Interviewer: The target is a phage tail protein from Pseudomonas protegens: MADRYYLEVAEDSRVLFRFDNVVNRGSIPDSAKPVSPEVFAKTLERREGVPYLLEDGSIEFKLLSGMTPDERQARMERAWRDNELLRTGGLRDRHRDEAEIGIASTLSDDQYSELLGYIQALRAWPQSEYFPLIEHRPAPPFWLAEQTQ

The starting design is a 66-residue minibinder: SLKDEIEEVLEQDFDDILDLKEALEEKGFEYVSVNQPGYDPVQHRVERDGKVFRIPLADGYEIIEV

Folding the sequences together gives this model.
């Protein structure tokens, strides 16, 4: 039977990529190691550091060598910002596609305008004097922030 | 090679992931995200001419053809 969850790790055992055989069928490299659902889920926990797959099959989160706490926080906050840009960029691209082919827009004109403003604020976030303080993140539009779990 | 073209793009400075995505699309790559919500880092994939490449999110990792 094929395993469902895989991790690809570096020579130092740092987790590089996660794979779900249901989603990534045919794209899982031979070097990826099968792991239990529990181990896979462990790599997704919000903890300081990055996940390492130990020889005993467990996950340990370790800070990268030479990285100060301030550098780590800035890196995590830039990653959060980039993930938001991917999400909101997808909504922007959908709106543009709908307009191009002339079908009804998923977003209202006001929602689209608010989305573009949020995207611009996200792009500028690392240049803020308050970066990387989480409490000062750009605020998403109300309708976007109400997305559930 | 296609991998070399991706590496050339990644050598440029980008302020954010959208600028990187646009630069890869200008080179003819289709940006295909396999992002699962809650993953950190996000897996990034680009495709061109029937070949798929994974772009690592962290320093020190290599581009890998799938």
């Amino acid at each position: 039977m094929a395993d469902r969850y895989y991790l690809e790790v570096a020579e130092d055992s740092r987790v590089l990529f996660r794979f779900d055989n249901v989603v990534n069928r045919g794209s899982i490299p031979d070097s990826a190691k099968p792991v239990s659902p529990e181990v896979f889920a462990k790599t997704l926990e919000r903890r300081e550091g990055v996940p390492y797959l130990l020889e005993d099959g467990s996950i340990e989160f370790k800070l990268l060598s030479g990285m100060t706490p301030d550098e780590r926080q800035a890196r995590m906050e830039r990653a959060w910002r980039d993930n938001e840009l991917l999400r909101t960029g997808g909504l922007r691209d959908r709106h543009r596609d709908e307009a191009e082919i002339g079908i009804a827009s998923t977003l209202s004109d006001d929602q689209y305008s608010e989305l573009l403003g949020y995207i611009q604020a996200l792009r500028a976030w690392p240049q803020s004097e308050y970066f990387p303080l989480i409490e000062h993140r750009p605020a998403p539009p109300f309708w976007l922030a109400e997305q559930t779990q | 090679s296609l991998k070399d073209e991706i590496e050339e793009v990644l050598e440029q400075d980008f302020d954010d992931i959208l600028d990187l995505k646009e630069a890869l699309e200008e080179k003819g790559f289709e940006y295909v995200s396999v992002n699962q919500p809650g993953y950190d880092p996000v897996q990034h994939r680009v495709e061109r001419d029937g070949k798929v490449f994974r772009i690592p999110l962290a320093d020190g990792y290599e581009i890998i053809e799938v």

How does it sit?

Designer: Every structure and outcome here is computed, and none is measured. The binder's Ile17, Leu18 and Tyr31 cover target Leu85 and Leu86, flanked by salt bridges from binder Asp16 and Asp19 to target Arg123, and from binder Lys21 to target Asp93. The binder's strands and loops lie against the target strand carrying Leu16, Phe17 and Arg18.

Interviewer: Can I order I17Q+Y61F+I64V without worrying about losing binding?

Designer: No, predicted binding drops, with no reliable pose. Binder Ile17 packs on target Asp82 and Leu86, Tyr61 on target Arg14 and Leu16, and Ile64 on target Glu8. Polar glutamine may suit the leucine poorly, but the replacements can't be separated.

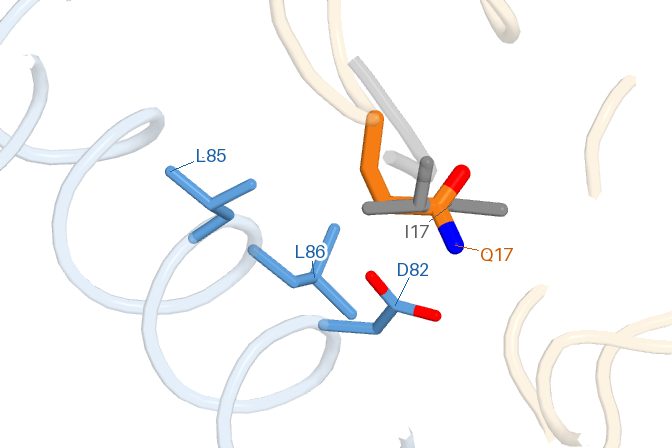
I17Q beside target Asp82, Leu85 and Leu86, with old side chains gray, new ones orange and target residues blue. Here and below, any dashes link polar atoms that lie close in one sampled model; a bond that most other predictions lack is treated as absent in the text.

Interviewer: Rate D40Y+D59Y as a modification to binding.

Designer: Neutral, by prediction. Both aspartates only graze the target. Binder Tyr40 hydrogen-bonds with target Arg18 and Arg75, and Tyr59 with target Arg14 while packing on Val50, yet the start remains the running best.

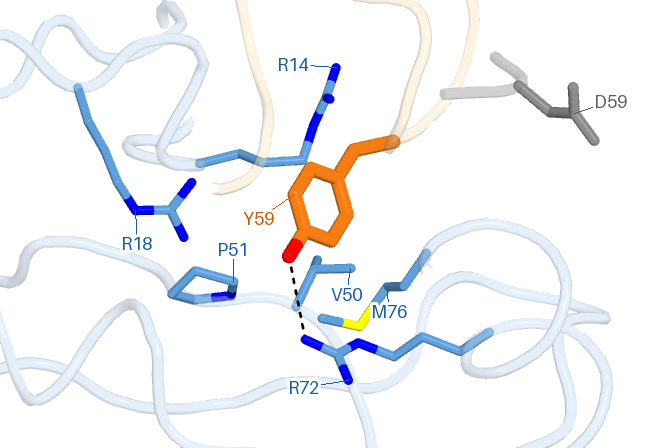
D59Y near target Arg14 and Val50, with the old binder laid onto the new pose.

Interviewer: Does L18D+Y39D+Q43S leave binding unchanged?

Designer: No, computed binding goes down, and the placement is uncertain. Binder Leu18 rests on target Leu85, Tyr39 on target Arg18, Phe40 and Leu44, and Gln43 on target Phe17. Short polar replacements probably cover these surfaces less well.

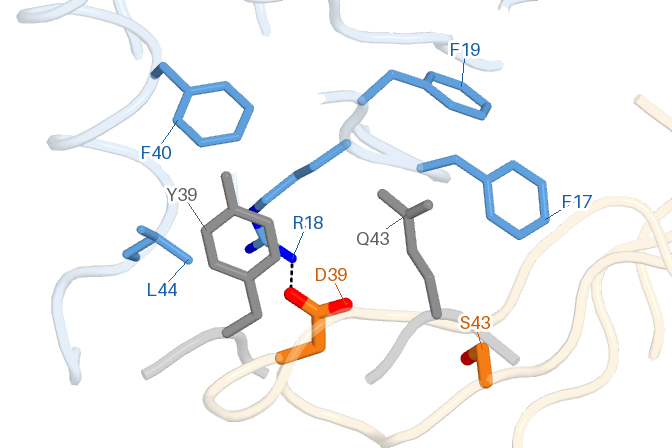
Y39D and Q43S near target Phe17, Arg18, Phe40 and Leu44.

Interviewer: Would D16F+E22S+Y39F hurt how this binder sticks?

Designer: Yes, it's predicted to hurt, leaving no dependable pose. Phenylalanine can't reproduce binder Asp16's salt bridge to target Arg123, which may matter. Binder Tyr39 also loses its hydroxyl, while Glu22 has no steady contact to lose.

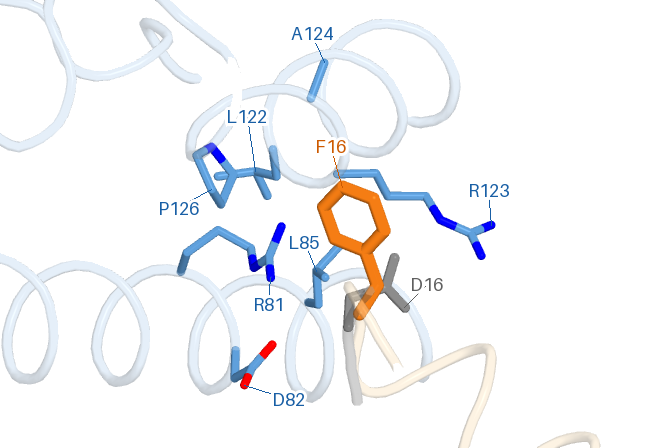
D16F near target Leu85 and Arg123, with the variant laid onto the earlier pose.

Interviewer: Is D16E+K21H safe to order?

Designer: No, binding is expected to fall, and no trustworthy pose emerges. Glutamate keeps the charge facing target Arg123 but lengthens the side chain. Mostly neutral histidine is probably a poorer partner than lysine for target Asp93.

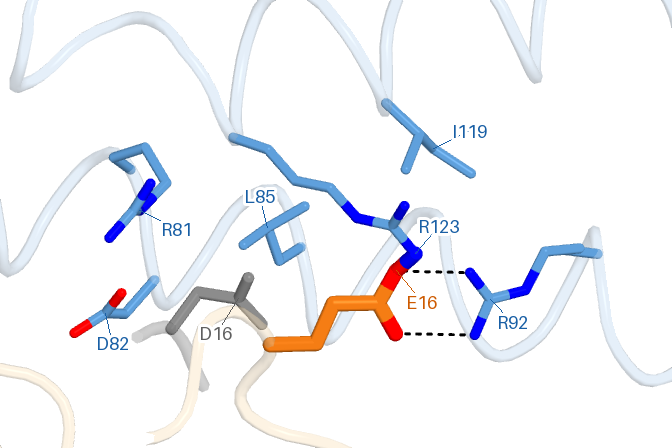
D16E with target Leu85, Asp93's neighbor Arg92, and Arg123.

Interviewer: How do you rate L18Q+D40E+Y61F?

Designer: Harmful, the prediction says, without a settled pose. Binder Asp40 only brushes target Arg18, and Phe61 retains the ring that meets target Leu16. Polar Gln18 facing target Leu85 is a plausible but unproven cause.

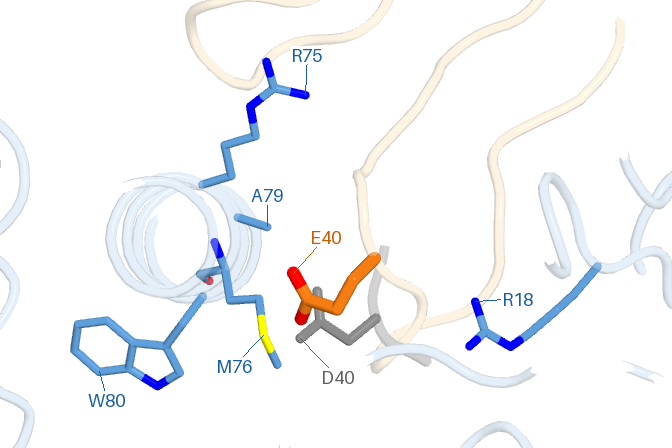
D40E near target Arg18, Arg75 and Met76.

Interviewer: Is binding the same with H44Q+R45V?

Designer: No, modelled binding declines and the pose becomes unreliable. Binder His44 hardly reaches target Leu86, and Arg45 has no steady partner, so the contacts don't explain this.

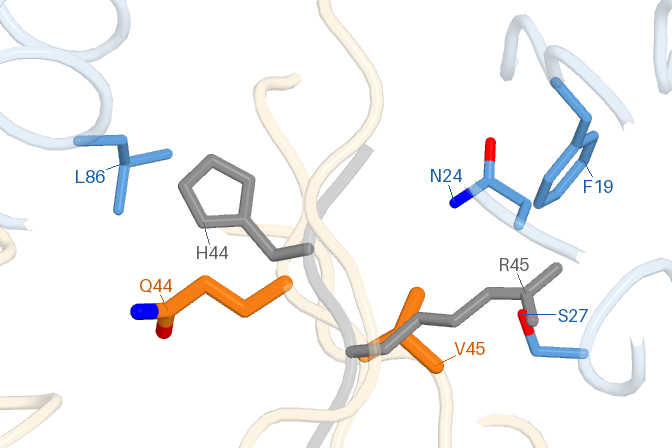
H44Q and R45V with target Phe19, Asn24 and Leu86.

Interviewer: Would L18Y+Q43M hurt?

Designer: Yes, it's predicted to, with no convincing pose. Tyrosine may be too bulky where binder Leu18 meets target Leu85, though methionine also changes the binder side chain against target Phe17.

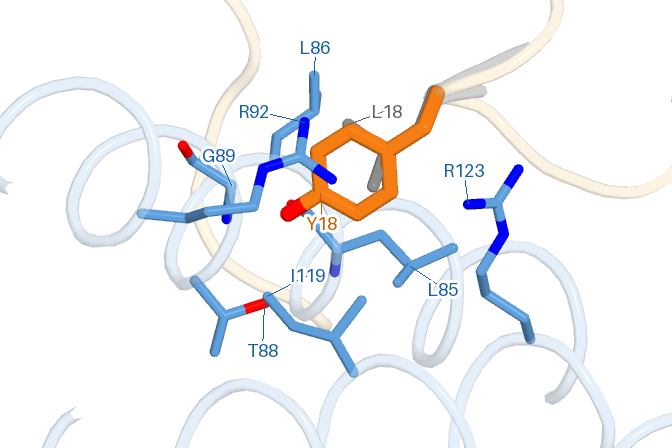
L18Y near target Leu85 and Arg92, with the variant laid onto the earlier pose.

Interviewer: Can I order D16E+Y61E without losing binding?

Designer: No, expect weaker binding and an uncertain pose. Binder Tyr61's ring no longer covers target Arg14 and Leu16. D16E again appears in a losing variant, so its reach toward target Arg123 is suspect, but never tested alone.

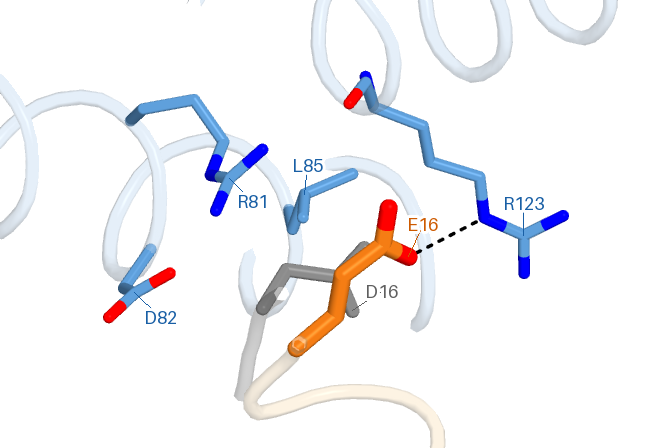
D16E beside target Leu85 and Arg123.

Interviewer: Rate Q36N+A58G.

Designer: Neutral in the prediction, although the pose shifts. Binder residue 36 trades a glancing touch on target Asn24 for one on Asn83, and residue 58 loses its faint contact with target Arg75. The start is still the running best.

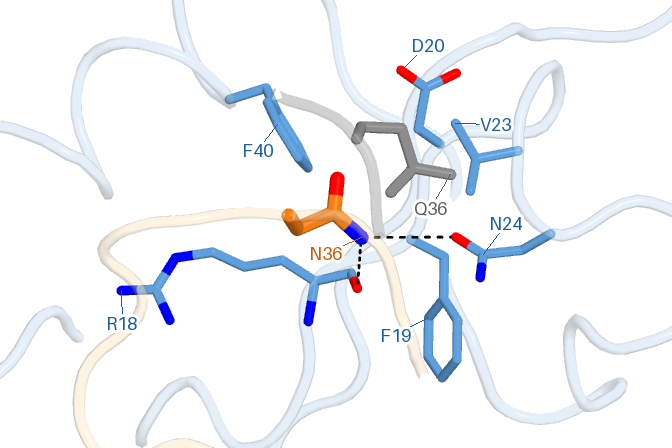
Q36N near target Asp20 and Asn24.

Interviewer: Does P56N+A58E leave binding unchanged?

Designer: No, predicted binding rises greatly, making this the running best. Both old residues merely skim the target. In a shifted pose, binder Asn56 hydrogen-bonds to target Leu16's backbone and packs on Phe17. Binder Glu58 forms salt bridges with target Arg14 and Arg72, packs on Val50 and makes a backbone hydrogen bond with Arg75. An acid plausibly suits this arginine-rich patch, though the replacements share the credit.

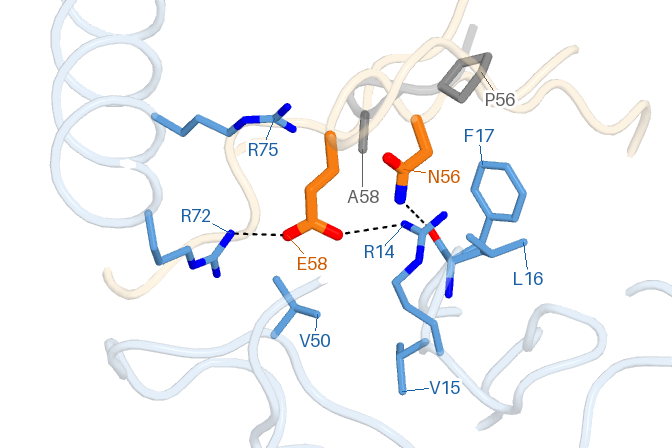
A58E and P56N with target Arg14, Leu16, Phe17 and Arg72.

Interviewer: Would Y31F+S33P+P37L hurt binding?

Designer: No, it's predicted to help, and becomes the running best. Binder Phe31 keeps tyrosine's packing on target Leu86, and Pro33 packs there too, where serine scarcely reaches. Binder Leu37 newly grazes target Leu44. Better nonpolar cover may outweigh the lost bridge from binder Glu58 to target Arg14.

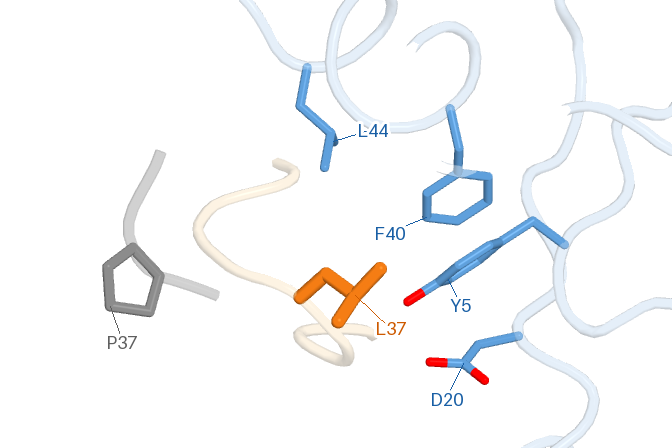
P37L near target Phe40 and Leu44, with the old binder laid onto the new pose.

Interviewer: Could I safely order L18F+N56L+E58A?

Designer: No, computed binding drops sharply. Binder Phe18 reaches target Arg92, Ile119 and Arg123 but leaves Leu86 as the pose shifts. Binder Leu56 packs but loses the hydrogen bond to target Leu16, and Ala58 gives up the hold on target Val50 and Arg75. Extra packing apparently can't compensate.

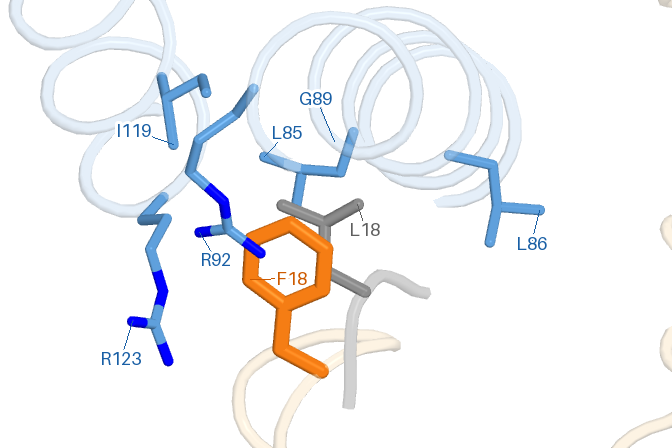
L18F among target Leu85, Leu86, Arg92 and Arg123.

Interviewer: Your rating for L18G+Q36E+L37V?

Designer: Very harmful, by prediction, with no credible pose. Binder Gln36 and Leu37 make little contact. Glycine removes binder Leu18's packing on target Leu85 and Leu86 and may loosen its helix, making it the likeliest cause.

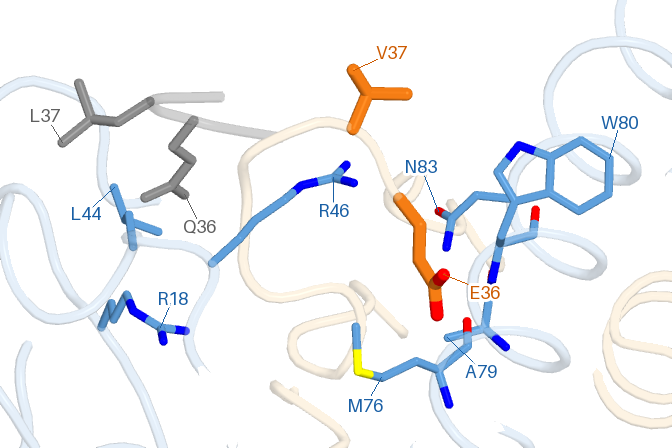
L37V and Q36E near target Arg18 and Leu44, with the variant laid onto the earlier pose.

Interviewer: Does binding stay level with P41N+I64R?

Designer: No, modelled binding goes up, and this becomes the running best. Binder Arg64 keeps isoleucine's packing on target Glu8, Phe17 and Pro29 and adds a salt bridge to Glu8, which probably helps. Binder Asn41 retains the backbone hydrogen bond with target Asn83 but loses proline's packing on Ala79.

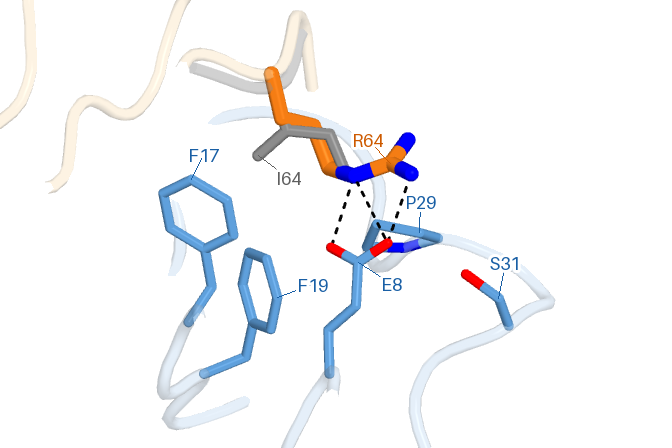
I64R with target Glu8, Phe17 and Pro29.

Interviewer: Would Q36R+Y39D+V66A hurt?

Designer: No, it's expected to help, and takes over as the running best. Binder residue 36, previously without a steady partner, now bridges to target Asp20, despite nearby target Arg4. Binder residue 39 swaps packing on target Arg46 for a backbone hydrogen bond with Asn83, and residue 66 moves from target Phe19 to Pro29. Y39D's earlier failure may therefore reflect its companions or the earlier pose.

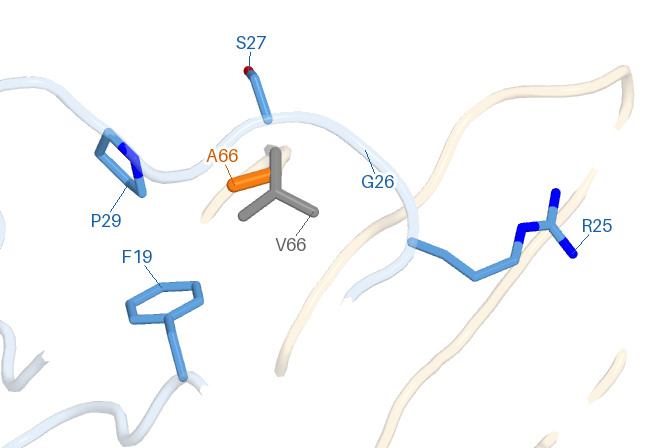
V66A near target Phe19 and Pro29.

Interviewer: Can I order E22N+R36E+Q43L without worry?

Designer: No, predicted binding falls steeply. Reversing binder Arg36's charge removes the bridge to target Asp20. Binder Leu43 still packs on target Phe17 but lacks glutamine's hydrogen bond to Arg18's backbone, and Asn22 loses a faint touch on target Arg92. The lost polar bonds are the likelier explanation.

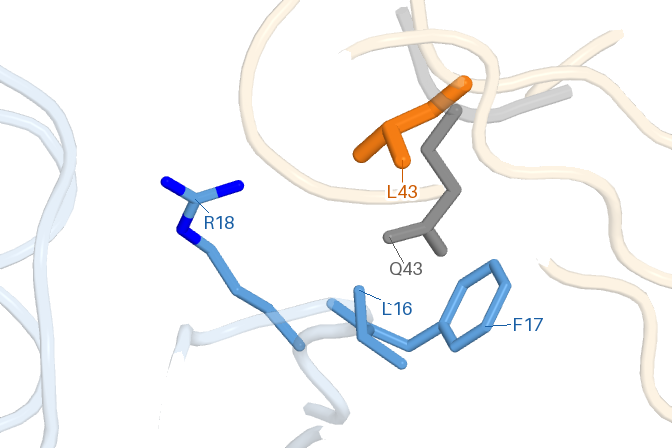
Q43L beside target Leu16, Phe17 and Arg18.

Interviewer: Rate P33D+R64F.

Designer: Strongly harmful, as computed. Binder Asp33 abandons proline's packing on target Leu86, and binder Leu18 and Phe31 lose it too as the pose shifts. Binder Phe64 packs on target Leu16, giving up Phe17, Pro29 and the Glu8 bridge. Either replacement could be responsible.

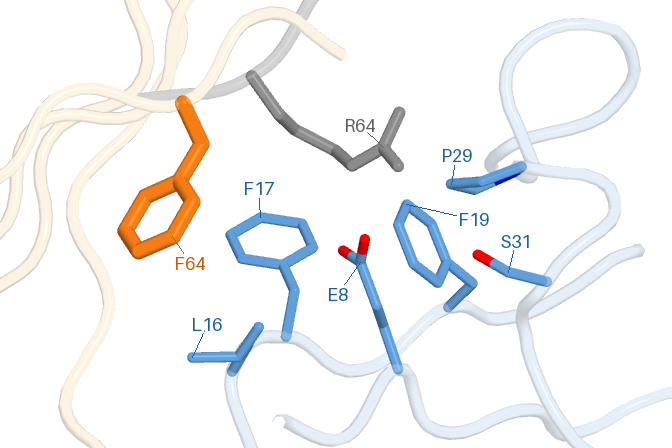
R64F with target Glu8, Leu16, Phe17 and Pro29.

Interviewer: Which design is best overall?

Designer: The one carrying Y31F+S33P+Q36R+P37L+Y39D+P41N+P56N+A58E+I64R+V66A. It is predicted to bind far better than the start, with a confident interface: SLKDEIEEVLEQDFDDILDLKEALEEKGFEFVPVNRLGDDNVQHRVERDGKVFRINLEDGYEIREA

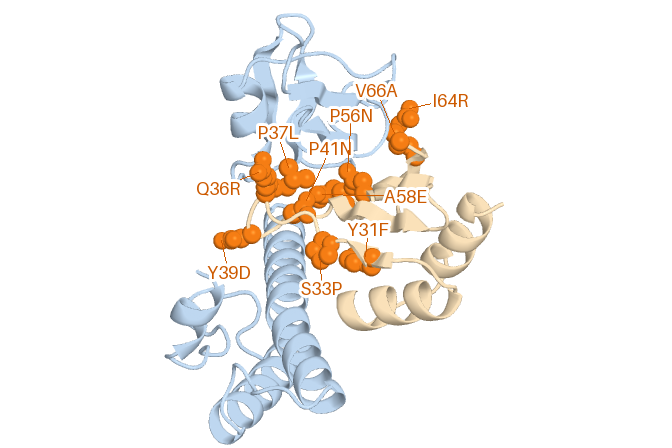
The final complex, with the target pale blue, the binder pale orange and side chains differing from the start as orange spheres.

Interviewer: What does this target want from a binder?

Designer: The predictions favor nonpolar cover for target Leu85 and Leu86, from binder Ile17, Leu18, Phe31 and Pro33. Along the target's strand, they favor binder Gln43 and Asn56, which pack on target Phe17 while hydrogen-bonding to the neighboring backbone.

They also favor matched charges: binder Asp16 and Asp19 for target Arg123, Glu58 for target Arg72, Lys21 for target Asp93, Arg36 for target Asp20, and Arg64 for target Glu8.

They disfavor replacing binder Leu18, putting acids at binder positions 33 or 36, and trading those hydrogen bonds or salt bridges for nonpolar side chains. Since replacements always come in groups, each preference is an inference.